Q: Which surface of the target does this binder cover? The target is a DUF4440 domain-containing protein from Hyphomicrobiales, and the binder is a 92-residue minibinder.
Target sequence: MTSTLLDIARQEIVELHEFFVRWFVDDGSPAPDFSRFEKAMAADMTMIPPEGVILDRAAVVEHVRSARGKVAGDFSITIEDVWSAYEDQNSILACYVEVQWRNGQWSRRRSSVLLSKNSSAPLGIEWRHLHETWLQAPNASQAV
Starting binder, the first parent sequence: MKDIDKFDFQKIYAAVYFNQPNFEDEEEQEEMADLAIENAKKVKKEDLEEYFEAFEELVSKLLEQFNPGDKKQKKGFEKLIKKVRKRLKKLQ

A: It covers a patch built from three parts of the target. One is a helix that includes Ala59, Val60, His63, Val64 and Ala67. Another is the loop from Pro49 to Asp56, which is largely nonpolar but carries acidic Glu51 and Asp56. The third is a set of strand residues, among them Met47, Arg102, Arg109, Glu132 and Trp134, with the loop at Ala137 to Asn139 beside them. The binder's first helix lies over much of this, and its third helix reaches Glu51. The structures are computed too: nothing here has been tested at the bench, and each effect on binding is a model's prediction.

Q: Take the mutant with Gln10Lys in the binder's first helix and Gln65Arg in its third. How does it compare with the parent sequence?

A: Predicted affinity stays about the same, so the parent sequence is kept. Gln10 packs on the target's Leu55 and hydrogen-bonds to the backbone of Asp56; Lys10 loses that bond but packs on Ile54, Leu55 and Asp56. Arg65 replaces Gln65's hydrogen bond to Glu51 with a salt bridge, and adds Trp134 and Ala137. Elsewhere, binder Asn19 loses its bond to the His63 backbone, which may offset the gains.

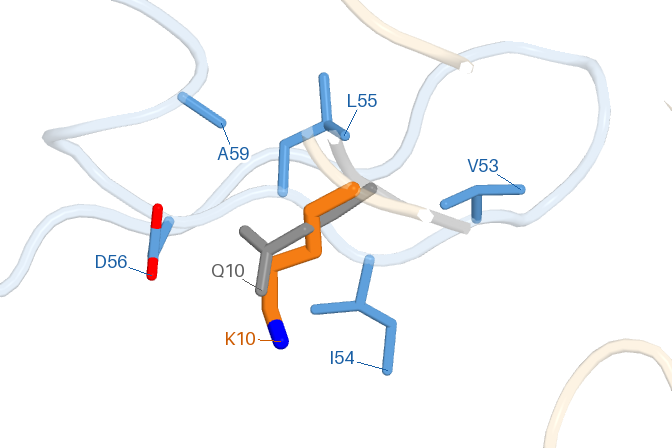
Gln10Lys in close-up, with the old side chain gray, the new one orange and the target's residues, including Leu55 and Asp56, blue. The close-ups each come from a single predicted structure, whose polar contacts are dashed; the text follows the consensus of the predictions, so the two can differ.

Q: What if Gln65Arg is paired with Gln20Phe, in the loop after the first helix?

A: This mutant is expected to reduce affinity, and the parent sequence stands. Gln20 packs on the target's Arg102 and hydrogen-bonds to it. Phenylalanine cannot make that bond, which may be part of the cost. The model settles on no reliable arrangement for the mutant, so its contacts cannot divide the blame.

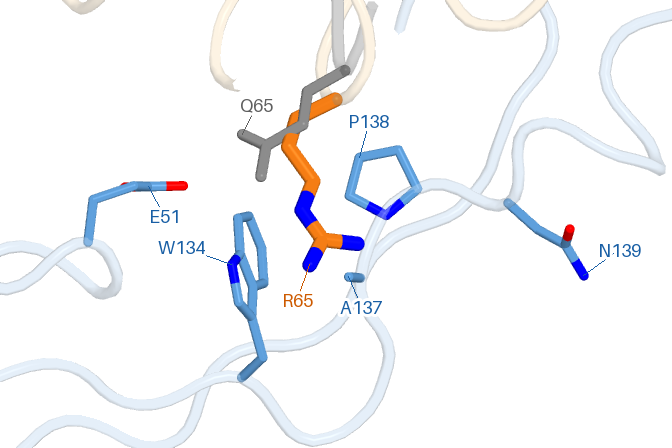
Gln65Arg in close-up, with target residues Glu51, Trp134 and Pro138 among those drawn.

Q: Next come Ala14Met in the first helix and Phe66Val in the third. What do they do?

A: Predicted affinity decreases, and neither edit is carried forward. Ala14 is a small residue packed against the target's Ala59 and His63, while Phe66 only grazes Asn103. Methionine's extra bulk may be hard to fit at position 14, but the mutant's pose is too uncertain to show it.

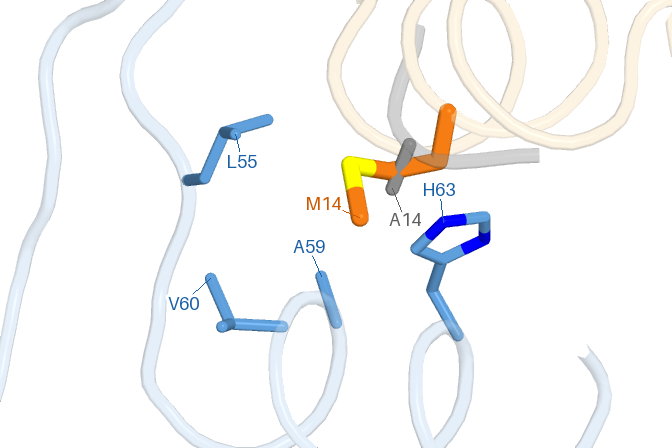
Ala14Met in close-up, with target residues Leu55, Ala59 and His63 among those drawn.

Q: And Tyr13Val together with Ala14Val, side by side in the first helix?

A: Little changes in predicted affinity, and the parent sequence remains. Tyr13 packs on the target's Pro49, Glu51, Val53 and Leu55 and hydrogen-bonds to Glu51; Val13 keeps only Val53 and Leu55. Val14 holds Ala59 and His63 and adds Leu55. The binder shifts: Tyr17 gains Pro49, Pro50 and a hydrogen bond to Glu132, while Asn19 loses its bonds to His63 and Ser66. Gains and losses seem to balance.

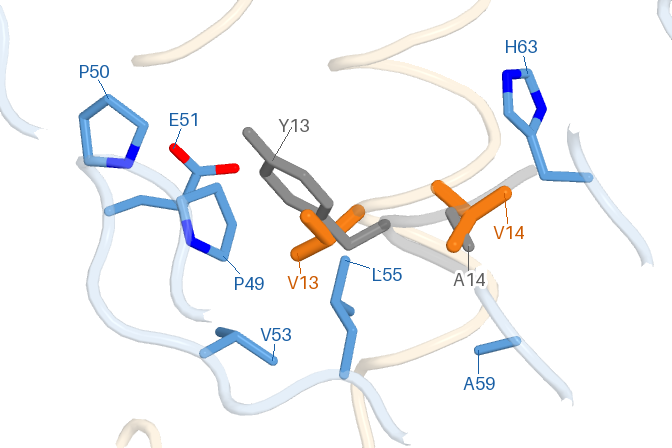
Tyr13Val and Ala14Val in close-up, with target residues Glu51, Val53, Leu55 and His63 among those drawn.

Q: How does the mutant with Gln10Trp and Pro68Thr fare? Position 68 is in a loop near the third helix.

A: It is expected to reduce affinity by a wide margin, so the parent sequence is unchanged. Gln10 sits on the target's Leu55 and bonds to the Asp56 backbone, and Pro68 rests on Gln105. Tryptophan is much larger than glutamine and may not fit there. With no dependable pose, though, the two edits cannot be separated.

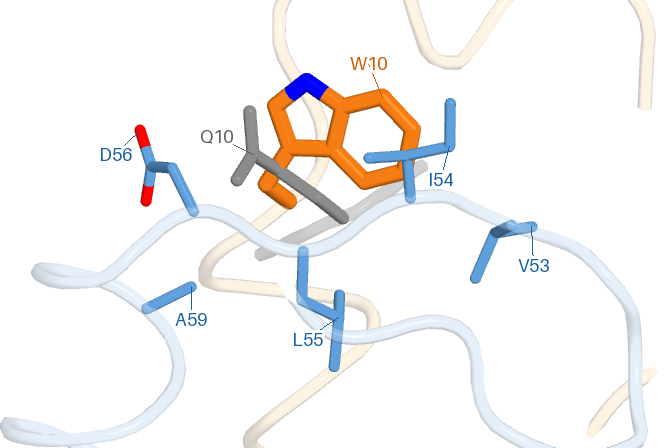
Gln10Trp in close-up, with target residues Leu55, Asp56 and Ala59 among those drawn.

Q: What about Tyr17Ile and Phe18Tyr, both near the end of the first helix?

A: A large drop in affinity is predicted, and both edits are left behind. Tyr17 hydrogen-bonds to the target's Arg109, which isoleucine's side chain cannot do. Phe18 packs on Val60, His63 and Val64, where tyrosine's added hydroxyl may be unwelcome. The model offers no trustworthy pose for the mutant, so either edit could be responsible.

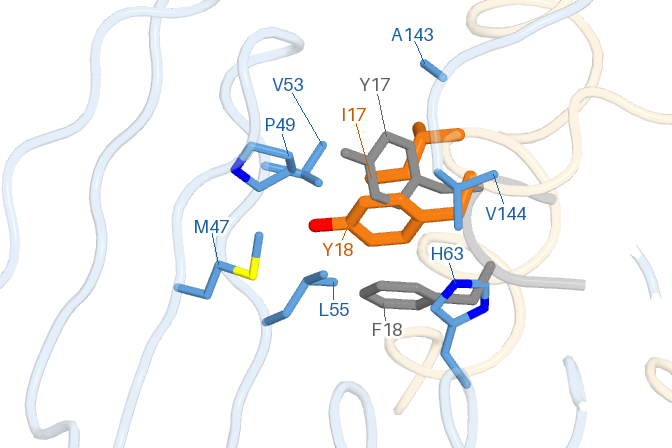
Phe18Tyr and Tyr17Ile in close-up, with target residues Met47, Pro49 and His63 among those drawn.

Q: Now Gln20Arg in the loop, with Phe66His in the third helix?

A: This mutant is expected to enhance affinity, and it becomes the parent sequence. The contacts do not explain why. Arg20 still packs on the target's Arg102, but gives up Gln20's hydrogen bond and places two positive charges close together. Phe66 barely meets Asn103, and His66 has no steady contact at all. The credit belongs to the pair.

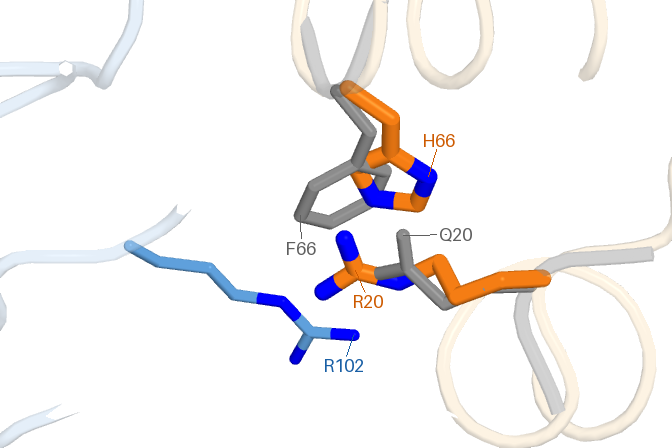
Gln20Arg and Phe66His in close-up, with target residue Arg102 drawn.

Q: With Arg20 and His66 in place, what do Phe9Leu, just before the first helix, and Gln65His do?

A: Predicted affinity decreases sharply, and the parent sequence holds. Phe9 packs on the target's Val53, while Gln65 hydrogen-bonds to Glu51 and packs on Pro138. Leucine is nonpolar like phenylalanine but lacks its aromatic ring, which may matter here. The mutant's own contacts cannot be read with confidence, and neither edit is isolated.

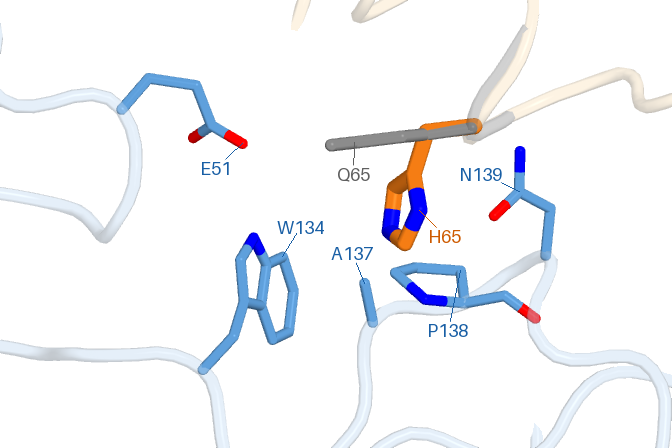
Gln65His laid onto the earlier design's pose, with target residues Glu51, Trp134 and Pro138 among those drawn.

Q: What follows from Phe18His in the first helix with Glu64Ser in the third?

A: Predicted affinity falls a long way, so neither edit is kept. Phe18 lies against the target's Val60, His63 and Val64, whereas Glu64 scarcely reaches Asn139. Histidine is more polar than phenylalanine, probably a poor match for the two valines. That makes position 18 the likelier source, although the pose is unreliable.

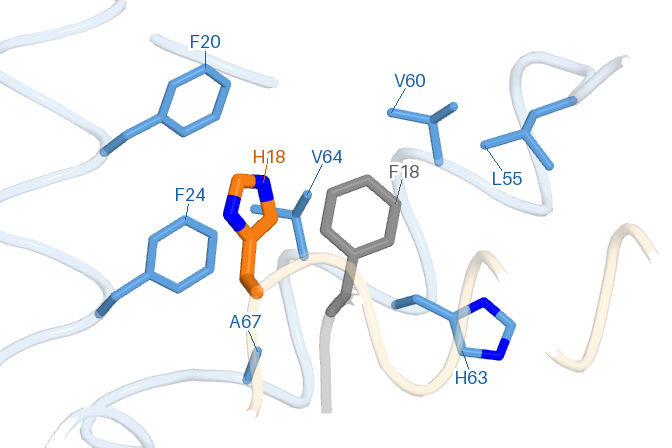
Phe18His laid onto the earlier design's pose, with target residues Val60, His63 and Val64 among those drawn.

Q: Does Phe18Gly, paired with Ala15Lys in the same helix, behave differently?

A: No, affinity is again predicted to drop heavily, and the parent sequence stays. This time the contacts are readable. Gly18 only brushes the target's His63, Ser66, Ala67 and Lys70, in place of Phe18's packing on Val60, His63 and Val64. Lys15 finds no steady partner, and Asn19 loses its bond to the His63 backbone. Losing the large aromatic side chain is a plausible main cause.

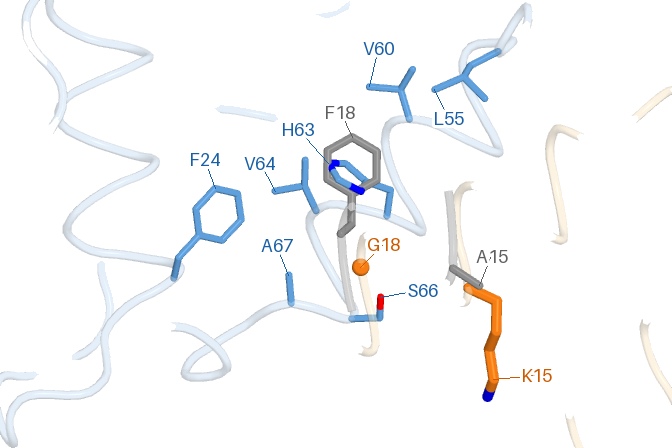
Phe18Gly and Ala15Lys in close-up, with target residues Val60, His63 and Val64 among those drawn.

Q: Moving to the third helix, what do Glu64Pro and Gln65Leu do?

A: They are expected to reduce affinity, and the parent sequence is retained. Leu65 packs on the target's Trp134 and Pro138, and its backbone hydrogen-bonds to Arg102, but Gln65's bond to Glu51 is gone. Pro64 gains Ala140, and His66 gains a bond to Arg102. Several contacts are added, yet the prediction worsens; a nonpolar side chain that cannot satisfy Glu51 may be one reason.

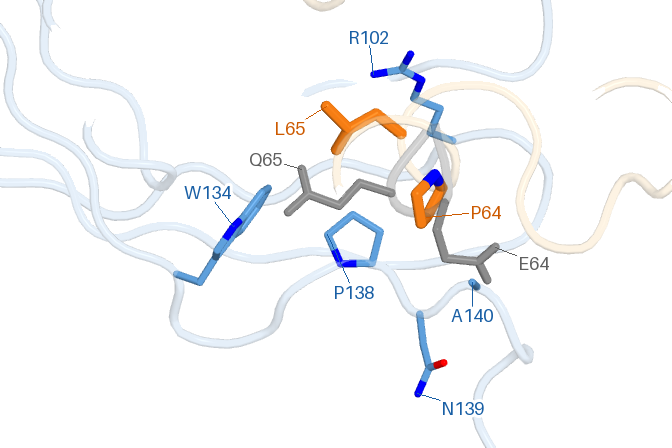
Gln65Leu and Glu64Pro, with the old binder laid onto the new pose and target residues Arg102, Trp134 and Pro138 among those drawn.

Q: Phe18Tyr returns, now with Leu58Ser in the third helix. What is the result?

A: Predicted affinity decreases greatly, and the parent sequence is still the one to beat. Leu58 has no steady contact with the target, so any harm from serine there would have to be indirect. Phe18 has its nonpolar packing to lose, and tyrosine's hydroxyl is a reasonable suspect. The uncertain pose leaves that as an inference.

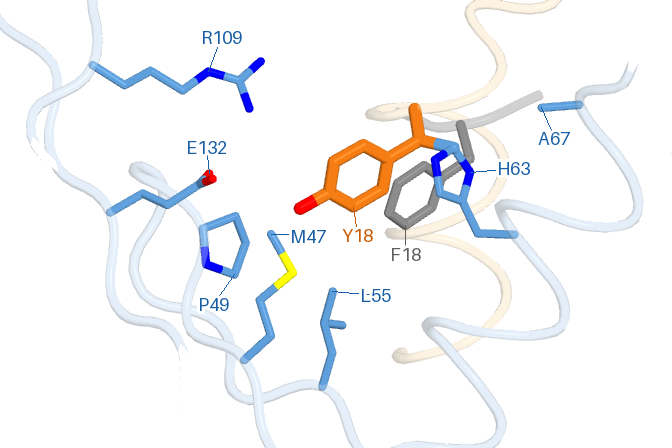
Phe18Tyr in close-up, with target residues Met47, His63 and Ala67 among those drawn.

Q: What about Gln10Lys joined by Lys11His, its neighbor in the first helix?

A: The pair is expected to enhance affinity, and it joins Arg20 and His66 in the parent sequence. Lys10 packs on the target's Leu55, Asp56 and Ala59, giving up Gln10's bond to the Asp56 backbone. Lys11 barely met His63; His11 hydrogen-bonds to it and packs on Ala59. Phe18 also gains Met47, and Asn19 gains Ala67. Lysine's positive charge probably suits acidic Asp56, but the gain belongs to both edits.

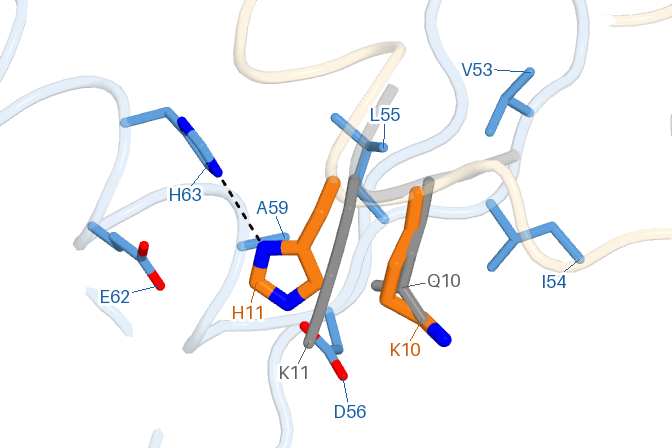
Gln10Lys and Lys11His in close-up, with target residues Leu55, Asp56, Ala59 and His63 among those drawn.

Q: From that parent sequence, what do Lys10Arg and Phe18Tyr do?

A: They bring a large predicted loss of affinity, and Lys10 and Phe18 remain. Arginine keeps the positive charge near the target's Asp56, so charge alone gives no reason for the drop. Tyrosine again puts a polar group where Phe18 packs on Met47, Val60, His63 and Val64. That is the likelier problem, but no clear pose confirms it.

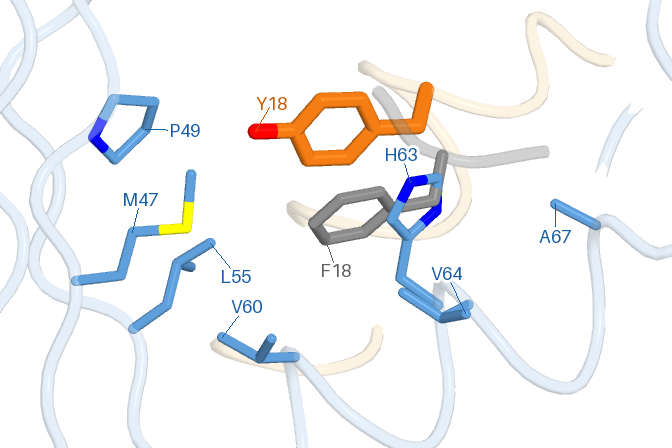
Phe18Tyr in close-up, with target residues Met47, Val60, His63 and Val64 among those drawn.

Q: And Lys10Glu with Ala14Ser?

A: Predicted affinity decreases severely, so both edits are dropped. Glu10 still packs on the target's Leu55 and Ala59, but its negative charge now sits near that of Asp56, and repulsion is the likely cost. Ser14 keeps Ala14's contacts with Leu55, Ala59 and His63 and even adds a hydrogen bond to His63. His11 loses its own bond to that residue.

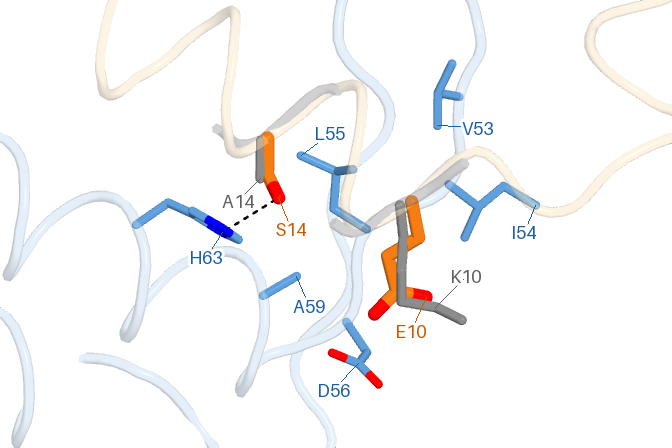
Lys10Glu and Ala14Ser in close-up, with target residues Leu55, Asp56, Ala59 and His63 among those drawn.

Q: How does the mutant with Ala15Val and Asn19Ser compare?

A: It is expected to reduce affinity by a large amount, and the parent sequence continues unchanged. Ala15 hardly meets the target's His63. Asn19 does more, bonding to the His63 backbone and to Ser66 while packing on Ala67. Serine is shorter and may not reach all three, but the mutant's pose is too doubtful to settle it.

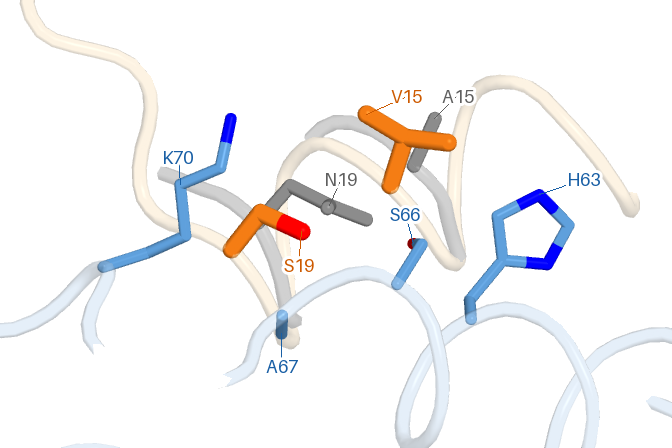
Asn19Ser and Ala15Val in close-up, with target residues His63, Ser66 and Ala67 among those drawn.

Q: What do Gln65Arg and His66Phe do together in the third helix?

A: Predicted affinity increases, and both edits enter the parent sequence. Arg65 forms a salt bridge with the target's Glu51, where Gln65 had a hydrogen bond, and packs on Trp134, Ala137 and Pro138. His66 had no steady contact; Phe66 packs on Trp134 and Pro138. Tyr17 also gains Pro49, Pro50 and a bond to Glu132, while Pro68 loses Gln105. Opposite charges at Glu51 and an aromatic ring beside Trp134 both look favorable, though neither edit is tested alone here.

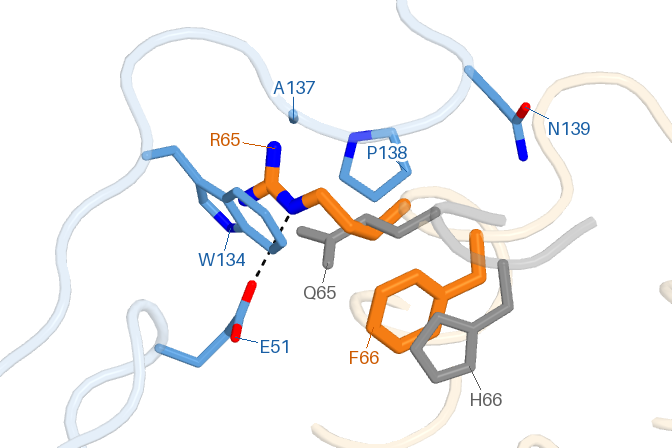
Gln65Arg and His66Phe in close-up, with target residues Glu51, Trp134 and Pro138 among those drawn.

Q: Which design is best overall, and how far is it from the start?

A: The last mutant is the best, with a predicted affinity far above the starting design's. It differs by four edits: Gln10Lys, Lys11His, Gln20Arg and Gln65Arg. Position 66 has gone from phenylalanine to histidine and back.
Final binder: MKDIDKFDFKHIYAAVYFNRPNFEDEEEQEEMADLAIENAKKVKKEDLEEYFEAFEELVSKLLERFNPGDKKQKKGFEKLIKKVRKRLKKLQ

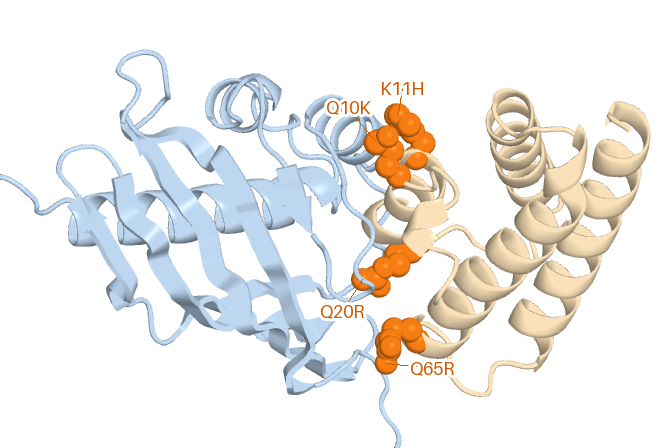
The whole final complex, with the target pale blue, the binder pale orange and the side chains that differ from the start shown as orange spheres.

Q: So what does this target want from a binder?

A: The predictions favor a large, purely nonpolar aromatic at position 18, facing the target's Met47, Val60, His63 and Val64. Tyrosine, histidine and glycine all accompany large losses there, always beside a second edit. Position 10 favors lysine near Asp56. Glutamate and tryptophan are best avoided, while arginine is unresolved because it appears only with Phe18Tyr. Histidine at 11 suits His63, though it is tried only alongside Lys10.

Position 14 calls for a small side chain: alanine serves well and valine is tolerated, while methionine and serine appear only in losing pairs. Asn19 is worth keeping for its bonds to His63 and Ser66, and Tyr17 for its bonds to Arg109 and Glu132, although each replacement is tested only in a pair. Tyr13 looks less strict, since valine there, beside Val14, leaves the prediction about level.

On the third helix, position 65 favors arginine, which can pair with Glu51. Its benefit depends on context: it appears in a level mutant, a losing one and a winning one. Leucine and histidine there come only with losses. Phenylalanine at 66 works well beside Arg65, against Trp134 and Pro138. Arg20 is kept on its predicted result alone, since its closeness to Arg102 and Arg109 offers no obvious reason. Whether any of these designs truly binds remains unknown.